Side-chain replacements in a nanobody designed against a Microbacteriaceae ester cyclase

The surface covered by the starting nanobody on its target, an ester cyclase from Microbacteriaceae, spanned one face of a helix, several neighbouring strands and a proline-rich tail. It mixed aromatic and aliphatic side chains with polar and charged ones. All structures and binding effects described here were computed, and none was measured.

Target sequence: MSDEENFELVRRFNQVPGKDLSVLDELVAPDFVVHGGNGLEVRGRESWRQFLLTAGEQFQGEDVESGIDELIGNGDLVAERWWIRTPVGIRRGITLHRVADGKLQEDWVVFEDIPADGATPPAAAS

Starting nanobody sequence: QVQLVESGGGLVQPGRSLRLSCAASGYIFFFFYAAWYRQAPGKQRELVASIFGDGTTNYADSVKGRFTISRDNGKNTVYLQMNSLKPEDTAVYYCNVGLGDYWGQGTQVTVSS

Residues were numbered sequentially along each chain, not by an antibody scheme. In each round, a script made replacements in the best design so far, called the parent.

Round 1 considered F29M, F52Y and D54E, which together tended to worsen predicted binding. In the parent, Phe29 of CDR1 lay against target Asn38 and Leu40. In CDR2, Phe52 and Asp54 met target Pro115, with Phe52 also reaching Pro121. The variant could not be placed reliably, so its contacts and the source of the loss remained unknown.

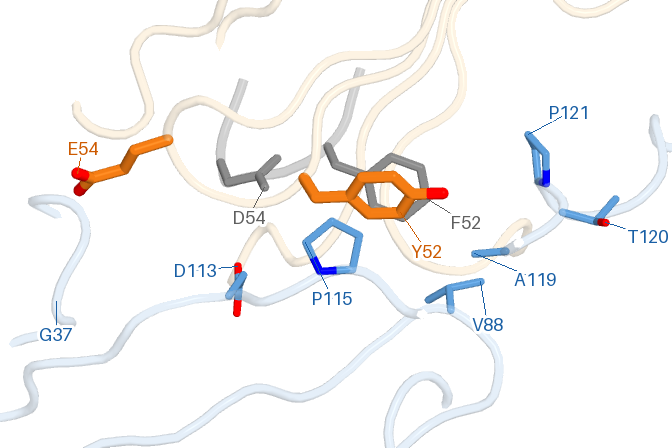
F52Y and D54E are shown with target Asp113, Pro115 and Pro121, with old side chains in gray, new ones in orange and target residues in blue. Only one of the repeated predictions is pictured each time, with dashes for its possible hydrogen bonds; the description keeps to bonds found in a majority of the models.

In round 2, it was F31I, A35F and G98H that were examined, and modelled binding worsened. Binder Phe31 had rested on target Ala55 and Gln58, Ala35 had touched target Pro121, and Gly98 of CDR3 had grazed Gln58. Rings at the two small positions may have caused crowding, but no dependable complex was available to confirm this.

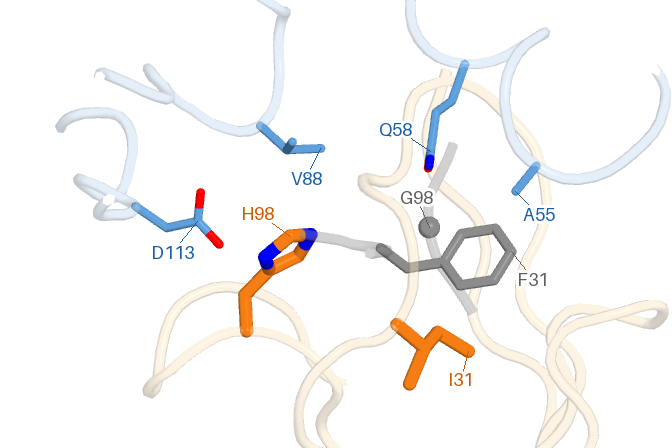
F31I and G98H are shown with target Ala55, Gln58, Val88 and Asp113.

Binding under Y33S, A35L and L99E, in round 3, was predicted to be severely impaired. The parent's Tyr33 and Ala35 both contacted target Pro121, while Leu99 leaned on target Gln58. The new contacts were unresolved, although removing a ring from the proline and exchanging leucine for a charged residue could each have cost nonpolar packing.

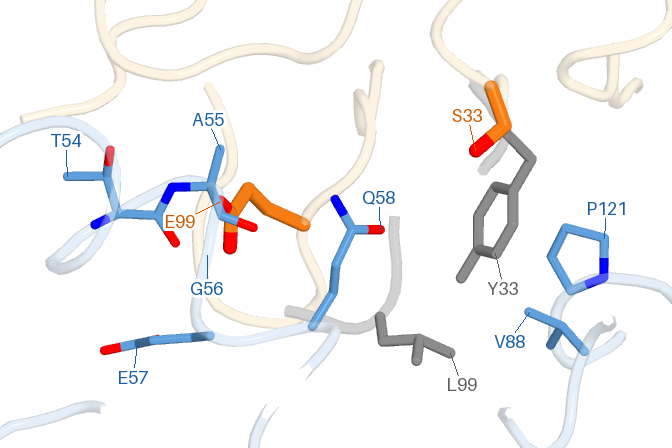
L99E and Y33S are shown with target Glu57, Gln58, Val88 and Pro121.

Round 4 considered F30N, F31S and S50L, which weakened computed binding sharply. Binder Phe30 had occupied a hydrophobic patch of target Leu40, Phe51 and Phe111, Phe31 had covered part of the helix, and Ser50 of CDR2 had touched target Pro121. The variant had no convincing placement, and the loss of two rings could not be separated from the added bulk at position 50.

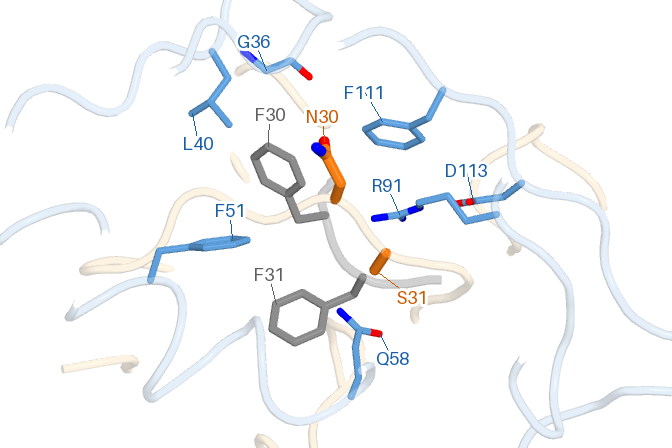
F30N and F31S are shown with target Leu40, Phe51, Gln58 and Phe111.

In round 5, it was the turn of F32Y, G98N and L99F, and predicted binding fell steeply. Binder Phe32 had sat in a pocket lined by target Phe59, Thr86, Val88, Gly89, Ile90, Arg91 and Asp113. A buried hydroxyl needs both room and a hydrogen-bond partner, so tyrosine may have fitted poorly. Without a reliable structure, the two CDR3 replacements were also possible causes.

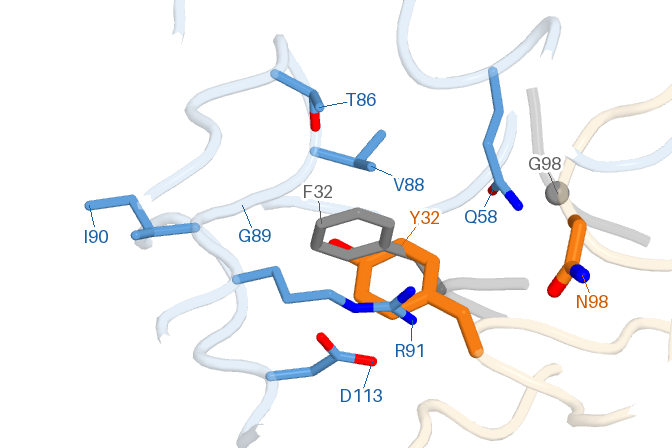
F32Y and G98N are shown with target Gln58, Thr86, Val88 and Arg91.

Modelled binding under F30N, D54L and L99Y, in round 6, was impaired. These replacements put an amide where a ring had met the target's hydrophobic patch, removed a charge beside target Pro115 and enlarged the side chain at target Gln58. The resulting complex was too uncertain to show which mattered.

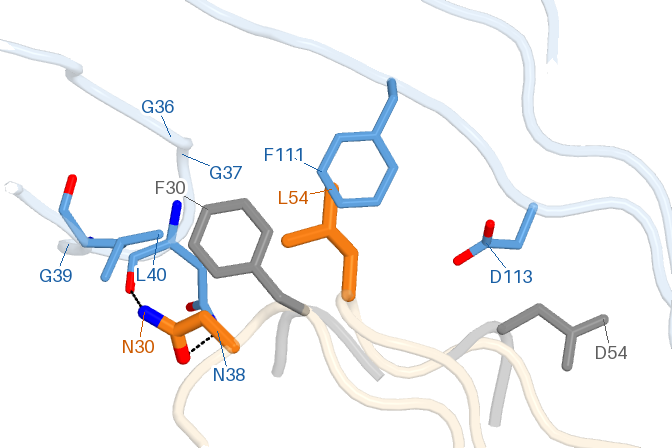
F30N and D54L are shown with target Asn38, Leu40, Phe111 and Asp113.

Round 7 considered F32W alone, which tended to worsen predicted binding. The parent's phenylalanine had fitted between target Phe59 and the strand carrying Gly89 to Arg91, whereas the variant found no well-defined position. Because tryptophan kept the aromatic character while adding bulk, the result suggested a pocket with limited room.

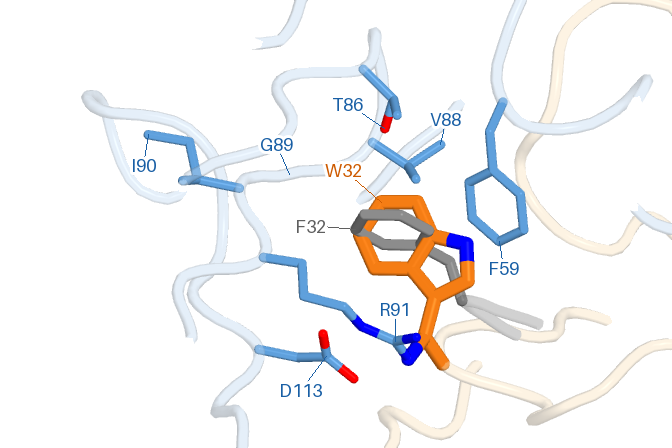
F32W is shown with target Phe59, Thr86, Gly89, Arg91 and Asp113.

In round 8, it was F29L, Y33R and F52H that were tested, and computed binding declined. Binder Phe29 had contacted target Asn38 and Leu40, and both Tyr33 and Phe52 had met target Pro121. Aromatic faces stack well on proline, so the more polar arginine and histidine may have suited the tail less, although their contacts could not be established.

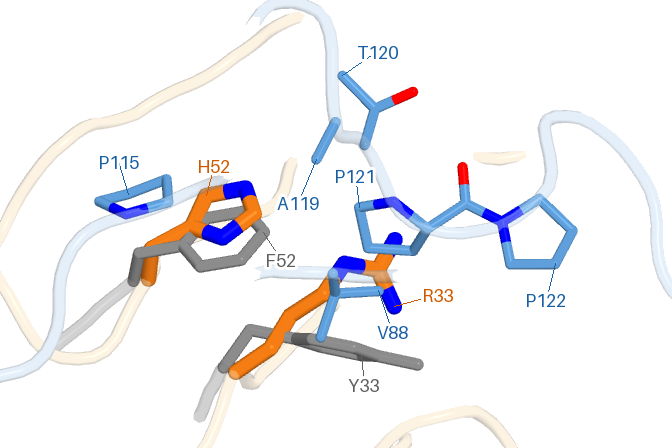
F52H and Y33R are shown with target Val88, Pro115 and Pro121.

Binding under Y27V, in round 9, was predicted to be impaired. Tyr27 of CDR1 had lain against target Leu40, Val42 and Phe51, and the variant gave no trustworthy arrangement. A short, branched hydrophobic side chain was apparently a poor substitute, whether through its reach or its effect on loop shape.

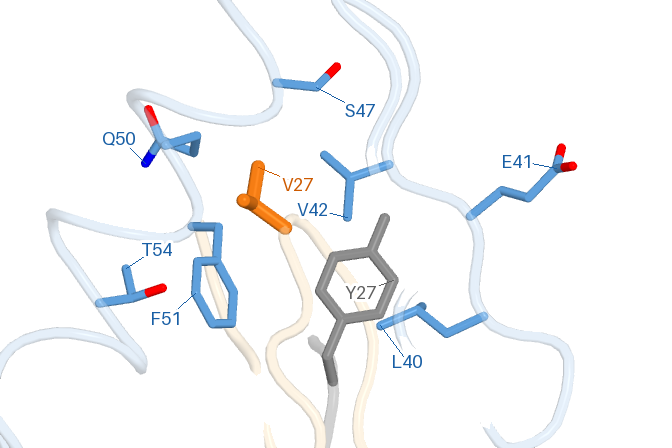
Y27V is shown with target Leu40, Val42 and Phe51.

Round 10 considered D54W, which tended to reduce modelled binding. Binder Asp54 had touched target Pro115, but the tryptophan could not be located with confidence. Although an indole can stack on proline, this CDR2 position seemed to prefer the small aspartate, a residue often well suited to tight turns.

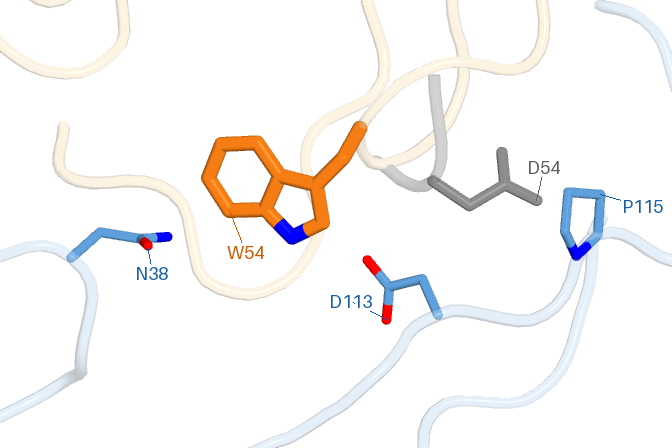
D54W is shown with target Asn38, Asp113 and Pro115.

In round 11, it was F30W, F32Y and D54N that were combined, and predicted binding worsened. The replacements enlarged the rings that had occupied the target's hydrophobic patch and Phe59 pocket, and neutralized the residue beside target Pro115. Crowding was plausible, but no reliable geometry emerged. The starting design remained the parent.

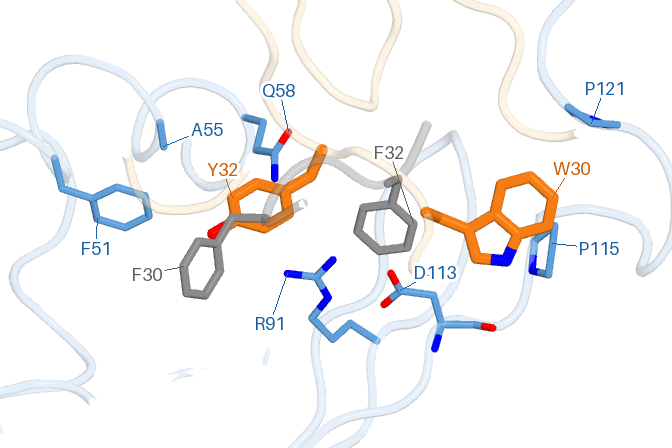
F32Y and F30W are shown with target Phe51, Gln58, Arg91 and Asp113.

Predicted binding under Y27R, in round 12, was improved. Tyrosine had contacted target Leu40, Val42 and Phe51, whereas arginine made no lasting contact, and the nanobody shifted. In CDR2, Phe52 now met target Asp113, the Gly53 backbone hydrogen-bonded to that residue, and Asp54 reached target Phe111. In exchange, binder Phe31 lost its packing on target Ala55 and Gln58, and the Phe30 backbone lost its hydrogen bond to target Arg91. A charged side chain that favors water may have released this end of CDR1 and allowed a better fit elsewhere. The variant became the parent.

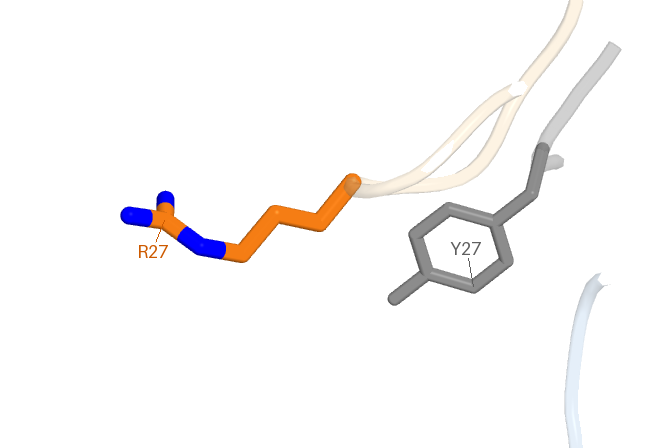
Y27R is shown with no target residue near enough to be drawn.

Round 13 considered F32Y, F52D and Y102M, which greatly worsened computed binding. In the new parent, Phe32 still occupied its pocket, Phe52 lay against target Val88, Asp113 and Pro115, and Tyr102 brushed target Glu57. The variant could not be positioned reliably. Aspartate at position 52 may have both sacrificed packing and repelled target Asp113, while tyrosine at position 32 again accompanied a loss.

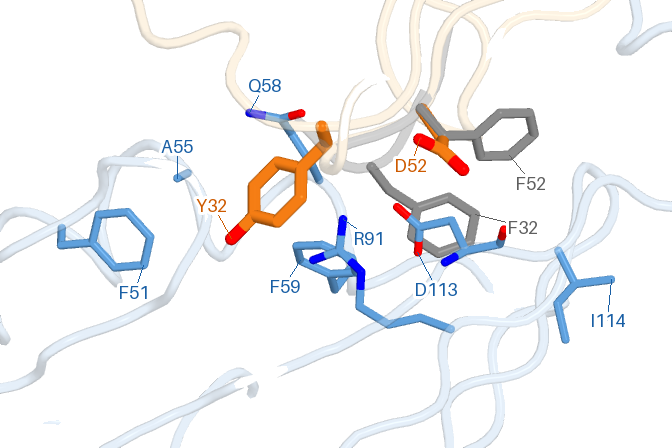
F32Y and F52D are shown with target Gln58, Phe59, Arg91 and Asp113.

In round 14, it was F30G, G100R and D101K that were examined, and modelled binding improved. Glycine gave up the contacts of binder Phe30 with target Leu40, Phe51, Arg91 and Phe111, and the backbone hydrogen bond to target Gln58 also disappeared. However, two previously unengaged CDR3 positions joined the interface: Arg100 lay against target Pro87, and Lys101 hydrogen-bonded to the backbone of target Gln60. The backbone of binder Arg27 also gained a hydrogen bond to target Thr54. Long, positive side chains plausibly suited this acidic target, although no single replacement could be credited. All three were carried forward.

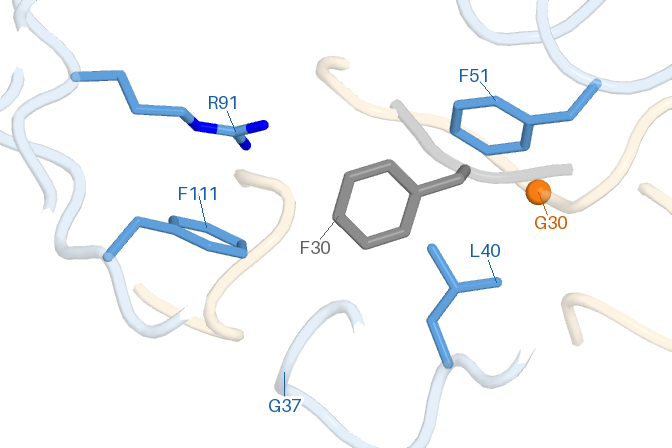
F30G is shown with target Leu40, Phe51, Arg91 and Phe111.

Binding under F29S, F31Y and F32M, in round 15, was predicted to improve. By this stage, the parent's Phe32 contacted only target Phe59. Met32 kept that contact, added target Thr86, Gly89, Ile90, Arg91 and Asp113, and hydrogen-bonded through its backbone to target Gln58. Binder Tyr31 settled against target Ala55 and Gln58, where phenylalanine had only grazed the latter. Binder Ser29 gave up the packing on target Phe51 and merely skimmed Leu40 and Ala55, and the bond from Arg27 to target Thr54 was lost. Flexible methionine may have followed the pocket better than a rigid ring, though its effect was not isolated. This variant became the parent.

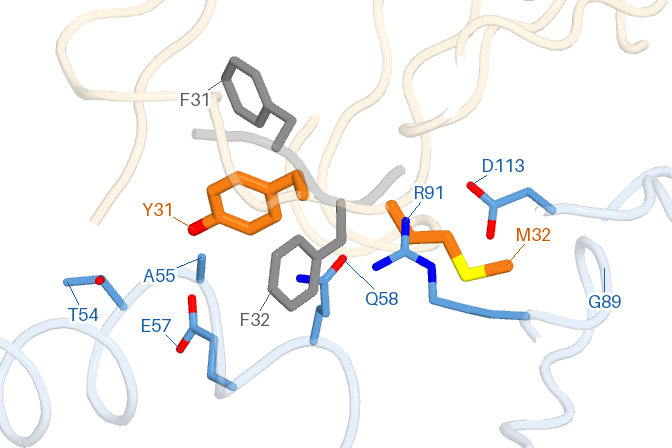
F32M and F31Y are shown with target Ala55, Gln58, Gly89, Arg91 and Asp113.

Round 16 considered R27F, N58F and G98S, which worsened predicted binding substantially. Unlike arginine, binder Phe27 engaged target Val42, Gln50 and Phe51, and the nanobody moved. Binder Phe58 only brushed target Ala119, and Ser98 held no stable contact. New interactions formed with target Thr54, Ala55 and Pro122, but binder Tyr31, Phe52 and Asp54 lost their packing on target Gln58, Asp113 and Phe111, respectively. This partly reversed round 12, suggesting that a ring at position 27 drew the binder toward the hydrophobic patch at the expense of CDR2.

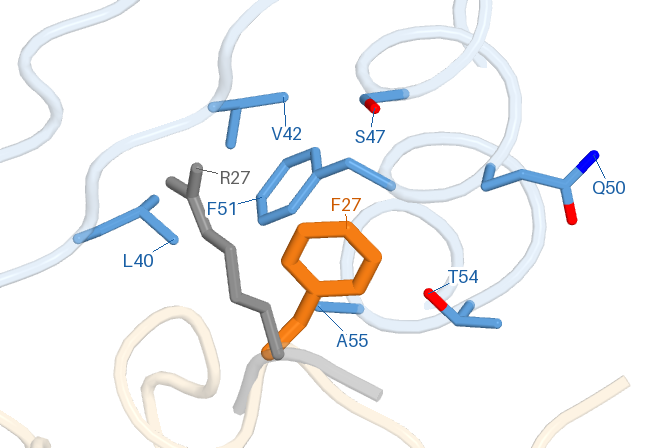
R27F is shown with target Val42, Gln50, Phe51 and Thr54.

In round 17, it was Y31N, T56S and R100Q that were tested, and computed binding dropped sharply. The parent's Tyr31 had covered target Ala55 and Gln58, Thr56 had touched target Pro115, and Arg100 had met target Pro87. Each new side chain was smaller, and a positive charge was removed. Packing may have thinned at all three sites, but the complex was too uncertain to tell, and the parent was retained.

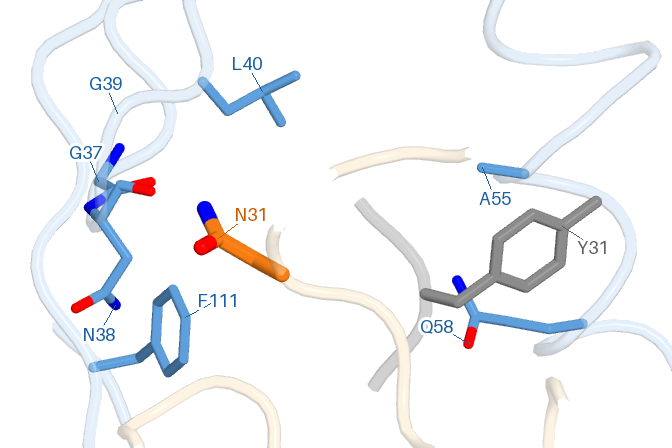
Y31N is shown with target Leu40, Ala55, Gln58 and Phe111.

The best design overall came from round 15 and carried Y27R, F29S, F30G, F31Y, F32M, G100R and D101K. Its predicted binding was far better than that of the starting nanobody, and its interface was modelled with confidence.

Final nanobody sequence: QVQLVESGGGLVQPGRSLRLSCAASGRISGYMYAAWYRQAPGKQRELVASIFGDGTTNYADSVKGRFTISRDNGKNTVYLQMNSLKPEDTAVYYCNVGLRKYWGQGTQVTVSS

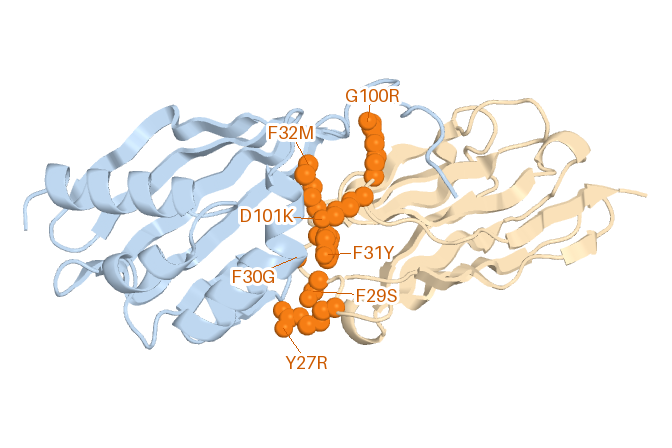
The whole final complex is shown with the target in pale blue, the binder in pale orange and the side chains that differ from the start as orange spheres.

Taken together, the predictions favored a binder anchored around target Gln58 and the Phe59 pocket. In CDR1, this meant a flexible hydrophobic residue such as methionine at position 32, an aromatic residue at 31 against the helix, and backbone hydrogen bonds from positions 30 and 32 to target Gln58. In CDR2, they favored phenylalanine at 52 against target Val88, Asp113 and Pro115, with the backbones of Gly53 and Asp54 bonding to Asp113. Binder Asp54 lay close to that like charge, yet no variant replacing it did better. In CDR3, they favored leucine at 99 against target Gln58, Phe59 and Thr86, followed by long, basic side chains. In the final model, binder Arg100 rested on target Pro87, Lys101 formed a salt bridge with target Glu57, and Tyr102 hydrogen-bonded to the same glutamate.

The predictions disfavored tryptophan at binder positions 32 and 54, and preferred arginine to tyrosine or valine at 27. Combined replacements argued, less directly, against phenylalanine at 27, tyrosine at 32, smaller residues at 31 and more polar ones at 52. Covering the hydrophobic patch around target Leu40 and Phe51 appeared dispensable, since the best design had given up the rings at positions 27, 29 and 30 that originally lay there.